Researcher: The target is the Jg18628 protein from Obtectomera, possibly a single domain of it: MGLLELCEKYFDTTNLYEVLEITEKATEKEVKKAYHKLSLRVHPDRVKDDEKLDATEKFKVLGGVHAILSDKDKRSLYDTTKSVDEEEYNVIKEKDWTVYWRLLFKKITEDDIKAYEKKYIGKYLTTTHLKCT

The starting design is a 72-residue minibinder: GLYSESGRYSVLTIRDEDGEIYQALIYWYVDEDGNELSFLKFSPNMSEKAADMFIDIFVDIVEEAEEEEENQ

The two are predicted to dock like this:
Amino acid sequence: MGLLELCEKYFDTTNLYEVLEITEKATEKEVKKAYHKLSLRVHPDRVKDDEKLDATEKFKVLGGVHAILSDKDKRSLYDTTKSVDEEEYNVIKEKDWTVYWRLLFKKITEDDIKAYEKKYIGKYLTTTHLKCT
Amino acid sequence: GLYSESGRYSVLTIRDEDGEIYQALIYWYVDEDGNELSFLKFSPNMSEKAADMFIDIFVDIVEEAEEEEENQ
Repeated sequence: MGLLELCEKYFDTTNLYEVLEITEKATEKEVKKAYHKLSLRVHPDRVKDDEKLDATEKFKVLGGVHAILSDKDKRSLYDTTKSVDEEEYNVIKEKDWTVYWRLLFKKITEDDIKAYEKKYIGKYLTTTHLKCT
Repeated sequence: GLYSESGRYSVLTIRDEDGEIYQALIYWYVDEDGNELSFLKFSPNMSEKAADMFIDIFVDIVEEAEEEEENQ
């Protein structure tokens, strides 16, 4: 099954921008942000065991869409032809995604959280606490 | 579980427009290959609205931290 067929199956569209819930004018930063947000939404830790296979497959599809839209040349080809090179998705789908989930998010530090809090005047983000166990 | 002994975490707290308070954990974990990771964890039955708020916050923190590394 090709990437666009899987986009239709799991996200009800073959439009890669609709899969990521962004516009065709999205910047590379906006593409990356959308990929990260949607990956967390489909994460298998949020679903029951009988939904875990679908969550993993959705995550693989999101990885394929991100790989295309984050590469200037692949994105331009998709925008022009509405076609994708399936070799990129073939590499992505063969990874062990149960381990790979953990490699998506680099370690953030208490200083990173504090820097965000200083920028964010925040009506709803109030505290962080570190506990060592 | 799969947690390492490192057990450190930060607690994020939000309040929605109805005044309801929600909490999530950002915690640090070292996998069996030695990779250091950050994860966002909250209960599966948290509302989709609250979960989305925490997801937005976590992704913003990660991306701002990545931007600071790229500027060095």

What does the site look like?

Modeller: The binder's first strand pairs with a target strand running from Leu125 to Lys131. Its helix lies against target helices bearing Lys33, Lys37, Leu40 and Tyr116, and a loop bearing Ile108. All structures and outcomes here are computed predictions, untested by experiment.

Researcher: What is your verdict on Phe39→Met in the binder: a help, a hindrance or neither?

Modeller: A predicted help, so it becomes the current lead. Phe39, on the third strand, has no consistent target contact, whereas Met39 rests against target Phe105, perhaps because a flexible chain fits better. Elsewhere, binder Arg8 and Asp31 gain salt bridges to target Glu110 and Arg102.

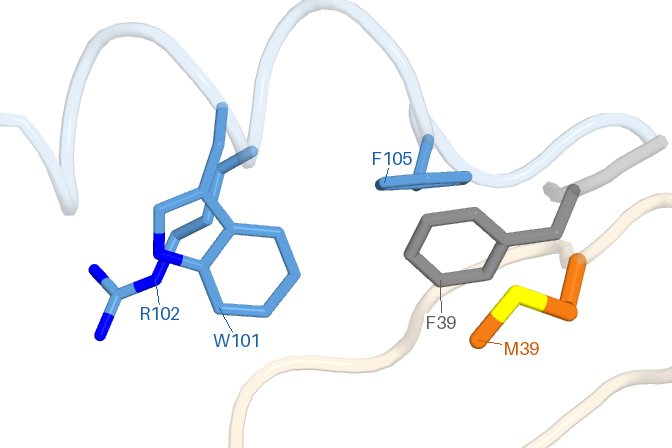
Phe39→Met near target Trp101, Arg102 and Phe105, with the old side chain gray, the new one orange and target residues blue. Throughout, dashed lines are the polar contacts of just the one model drawn; some don't hold up in repeat predictions, and the text doesn't count them.

Researcher: Does Ile61→His increase binding, decrease it or leave it unchanged?

Modeller: Predicted binding decreases sharply. Ile61, on the helix, nestles among target Ile108, Asp112, Ile113 and Tyr116. With histidine, the binder cannot be placed reliably. A polar ring probably suits this largely greasy patch poorly.

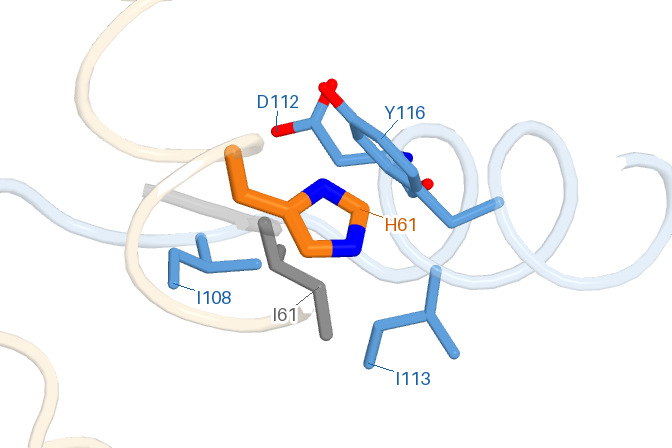
Ile61→His with target Ile108, Asp112, Ile113 and Tyr116.

Researcher: Would Arg8→Glu hurt the binder's grip?

Modeller: No, it is predicted to improve it, and the swap stays. This first-strand position trades its salt bridge with target Glu110 for a hydrogen bond to His129 and contact with Lys131. An acid plausibly suits that lysine-bearing end of the target strand.

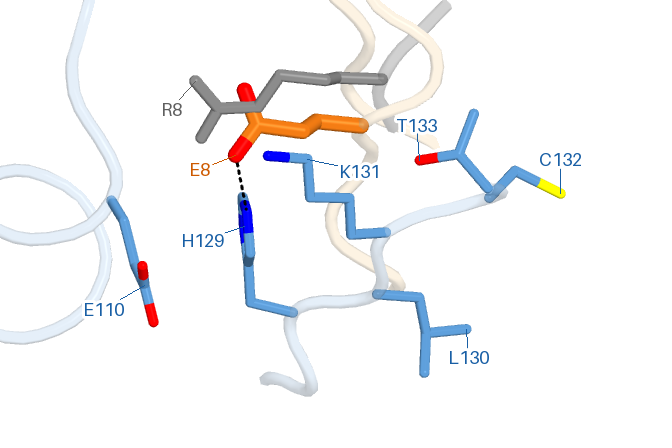
Arg8→Glu with target Glu110, His129 and Lys131.

Researcher: How do you judge Val11→Ile together with Glu63→Met?

Modeller: A help in the predictions, and both are carried forward. First-strand position 11 keeps its backbone hydrogen bond to target Thr128. On the helix, Glu63 touches target Lys32 and hydrogen-bonds to His36, while Met63 lies along Lys32, Lys33 and His36. Lysine's hydrocarbon stem can welcome a nonpolar neighbour, but neither swap can be credited alone. Binder Met39 also loses its contact with target Phe105.

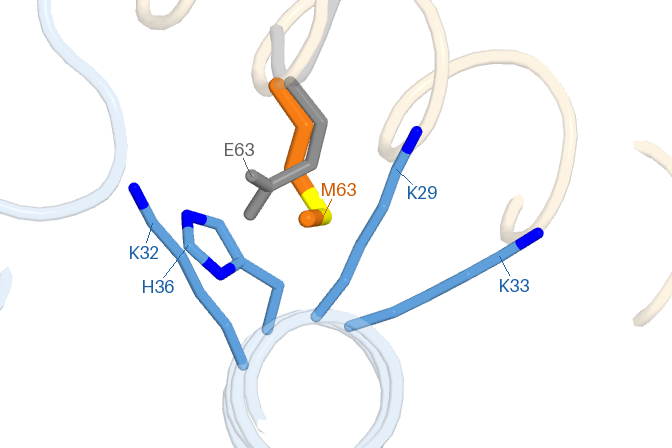
Glu63→Met with target Lys32, Lys33 and His36.

Researcher: Classify the effect of Tyr9→Phe with Glu68→Gly.

Modeller: Predicted binding is essentially unchanged, so the current lead stands. Phe9 keeps the first strand's backbone bond to target Leu130 but loses tyrosine's side-chain contacts with Leu130 and Cys132. Gly68 removes a helix charge lying near the like-charged target Asp112. The effects may cancel, or both may be small.

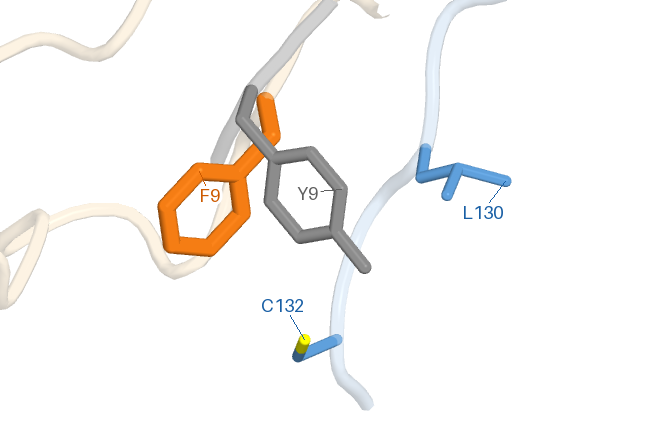
Tyr9→Phe with target Leu130 and Cys132.

Researcher: Would Ile55→Met weaken the hold?

Modeller: No, predicted binding holds about steady, and the swap is not adopted. Ile55, on the helix, touches target Lys37 and Leu40, and methionine retains only Leu40. Either nonpolar chain seems adequate.

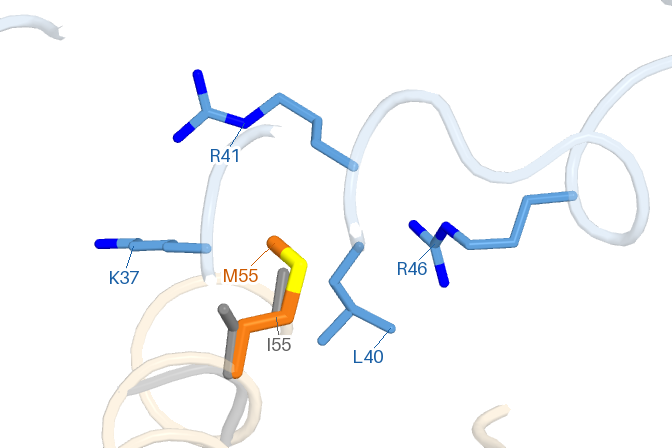
Ile55→Met with target Lys37 and Leu40.

Researcher: Are Thr13→Ser and Asp56→Ile together a help, a hindrance or neither?

Modeller: A predicted hindrance. First-strand position 13 keeps its backbone bond to target Thr126, but on the helix Asp56's salt bridges to target Lys33 and Lys37 give way to glancing contact. Losing that charge pairing is a plausible cause, though serine may share the blame.

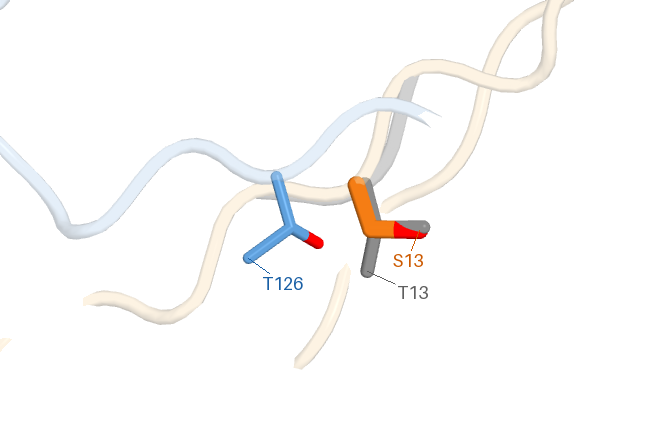
Thr13→Ser with target Thr126.

Researcher: Which way does Ser10→Ala move binding?

Modeller: Down, by prediction. Ser10, in the first strand, hydrogen-bonds to target His129. Alanine lacks the hydroxyl and only grazes target Ile113, Thr128 and His129, which suggests the bond matters.

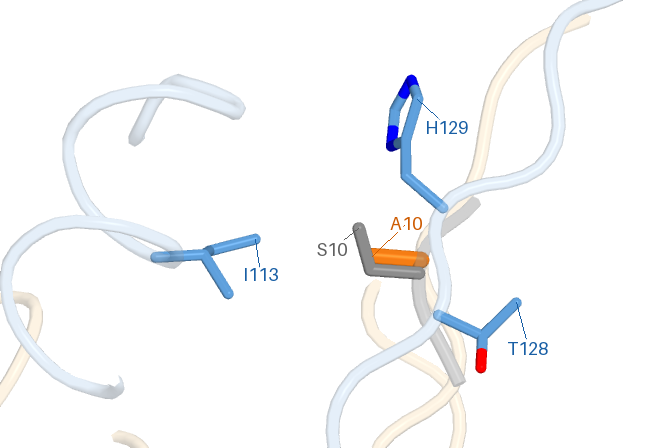
Ser10→Ala with target Ile113, Thr128 and His129.

Researcher: Would Asp60→Glu cost any grip?

Modeller: No, it is expected to stay much the same, so the current lead keeps aspartate. Both acids reach from the helix to pair with target Lys33 and touch Tyr116. Glutamate loses the hydrogen bond to Tyr116, apparently at little cost.

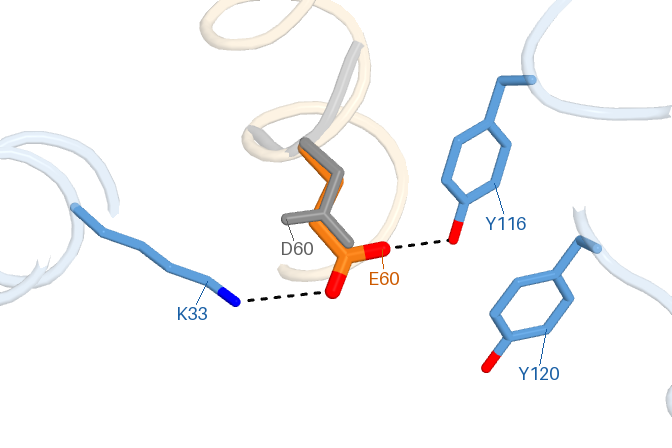
Asp60→Glu with target Lys33, Tyr116 and Tyr120.

Researcher: What is your verdict on Glu67→Lys?

Modeller: No real help or hindrance is predicted, and Glu67 stays. A salt bridge with target Lys29 becomes a meeting of like charges. Near the end of the binder's helix, water may screen these charges enough that they matter little.

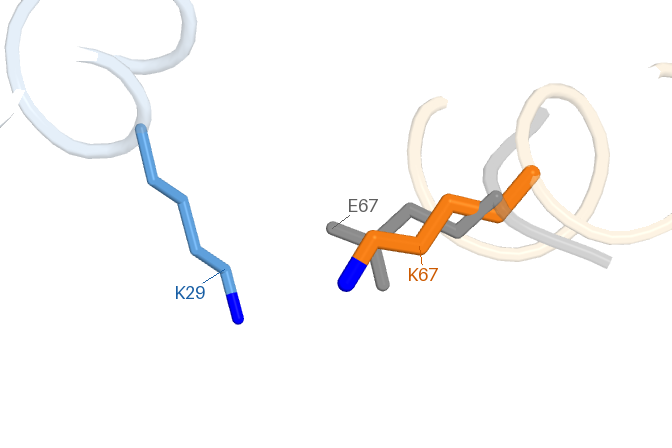
Glu67→Lys with target Lys29.

Researcher: How would you classify Phe58→Val?

Modeller: As a large predicted decrease in binding. From the helix, the ring spans target Leu40, Phe105 and Ile108, while valine reaches only Leu40. Binder Ile26 and Ile61 also lose touch with target Ile108, so the ring's bulk seems to hold a whole hydrophobic cluster together.

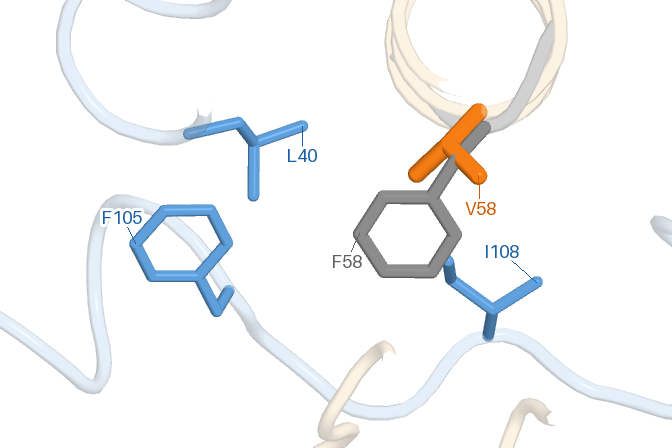
Phe58→Val with target Leu40, Phe105 and Ile108.

Researcher: Would Ser10→Gly hurt binding?

Modeller: Yes, predicted binding weakens greatly. The hydrogen bond to target His129 goes, binder Glu8 loses its hold on that histidine, and binder Gly7 loses its backbone bond to target Cys132. Glycine's flexibility probably loosens the strand, which would explain a heavier cost than with alanine.

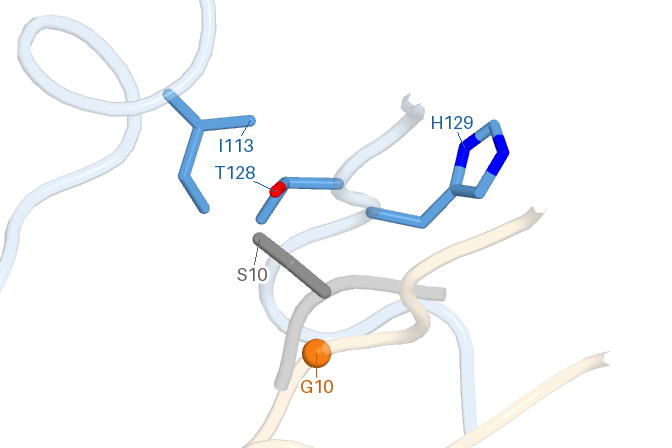
Ser10→Gly with target Ile113, Thr128 and His129.

Researcher: Does Thr13→Val help, hinder or do neither?

Modeller: It is predicted to help, and it joins the current lead. The backbone bond to target Thr126 is the same, so the contacts don't explain the gain. Valine keeps threonine's branched, strand-friendly shape while replacing its hydroxyl with a methyl, which may suit this spot.

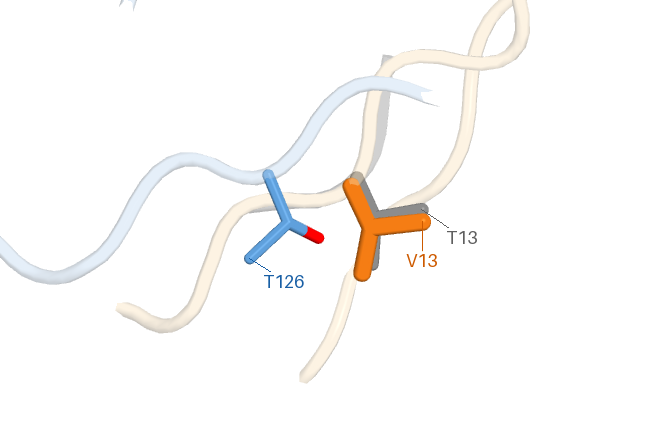
Thr13→Val with target Thr126.

Researcher: Is binding increased, decreased or unchanged with Val13→Leu?

Modeller: Decreased, in the prediction. The bond to target Thr126 persists, again leaving no explanation in the contacts. Leucine is nonpolar too, but longer and branched farther from the backbone, so shape probably counts.

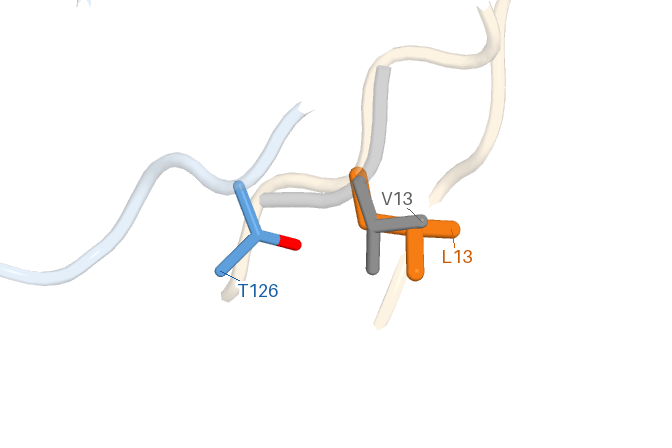
Val13→Leu with target Thr126.

Researcher: Would Val13→Ala with Phe58→Asn loosen the grip?

Modeller: Yes, severely, according to the prediction. Ala13 still bonds to target Thr126, but small, polar Asn58 loses target Leu40 and Phe105 and merely brushes Ile108. That echoes the result with valine at 58, although alanine's share cannot be separated.

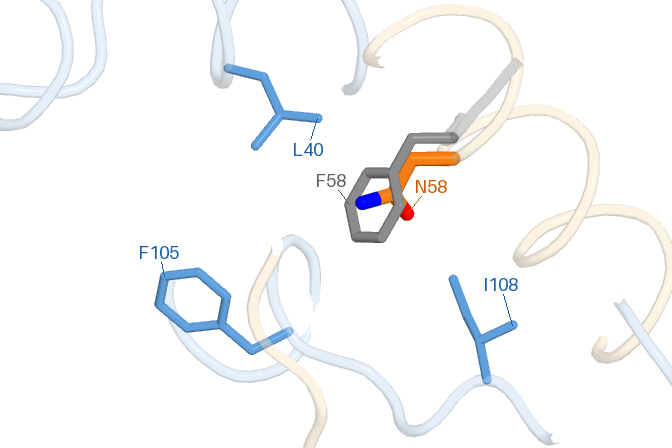
Phe58→Asn with target Leu40, Phe105 and Ile108.

Researcher: How do you judge Val59→Leu?

Modeller: A major predicted hindrance. Val59, on the helix, sits against target His36 and Lys37, and leucine adds Leu40. However, binder Asp56 loses its salt bridge to target Lys33, and binder Met63 loses contact with target His36. The larger chain may wedge the helices apart.

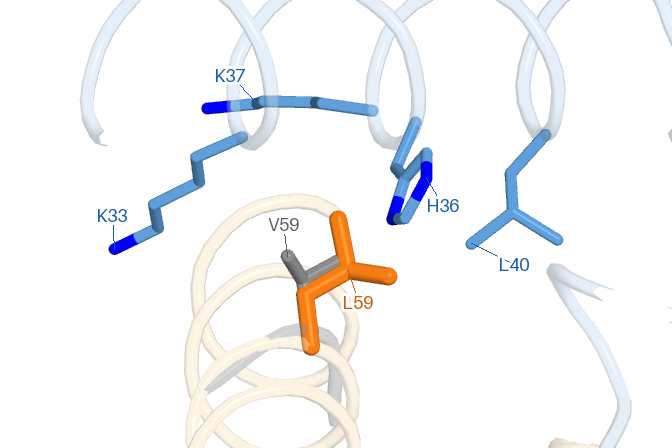
Val59→Leu with target Lys33, His36, Lys37 and Leu40.

Researcher: Classify the effect of Val13→Pro.

Modeller: Predicted binding is greatly decreased. Proline has no backbone amide hydrogen to donate, and the bond to target Thr126 disappears. Pro13 lies against target Lys131 instead, and binder Gly7 and Glu8 lose their hydrogen bonds to the target, suggesting that the strand pairing is disrupted.

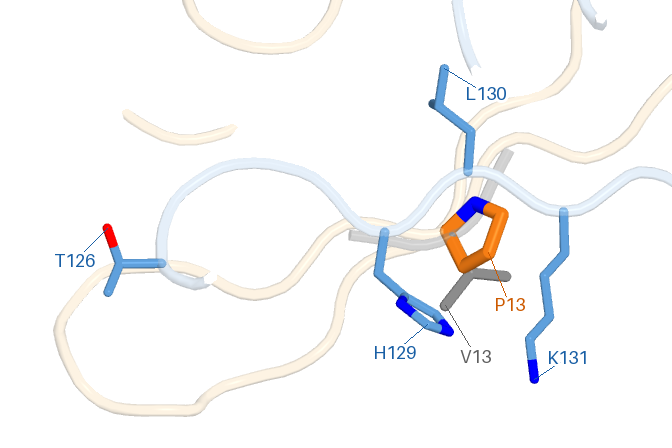
Val13→Pro with target Thr126, His129, Leu130 and Lys131.

Researcher: Which candidate comes out best overall?

Modeller: The one combining Arg8→Glu, Val11→Ile, Thr13→Val, Phe39→Met and Glu63→Met. It is predicted to bind far better than the start, with a confidently modelled interface. Its sequence is: GLYSESGEYSILVIRDEDGEIYQALIYWYVDEDGNELSMLKFSPNMSEKAADMFIDIFVDIVMEAEEEEENQ

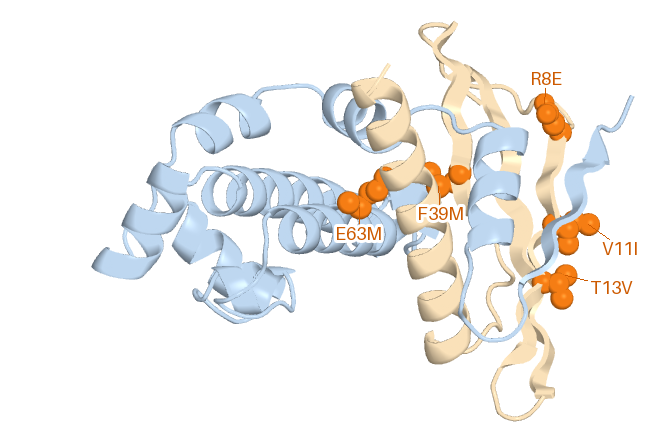
The whole final complex, with the target pale blue, the binder pale orange and side chains that differ from the start as orange spheres.

Researcher: So what does this target want from a binder?

Modeller: The predictions favor an unbroken strand paired with target Tyr124 to Cys132. Along it, they prefer glutamate at binder position 8 and serine at 10, both hydrogen-bonding to target His129, and compact, branched valine at 13. Glycine at 10 and proline at 13 are especially costly.

On the binder's helix, they favor a large aromatic at 58 and an aliphatic chain at 61, both meeting target Ile108, with small valine at 59. Acids at 56 and 60 complement target Lys33 and Lys37, while the charge at 67 matters little. Methionine suits third-strand position 39, where it finally rests against target His43 and Trp101. Ile11 and Met63 are supported only as a pair.

Above all, the predictions argue against loosening the strand, shrinking Phe58, putting polar residues into the hydrophobic cluster or crowding position 59.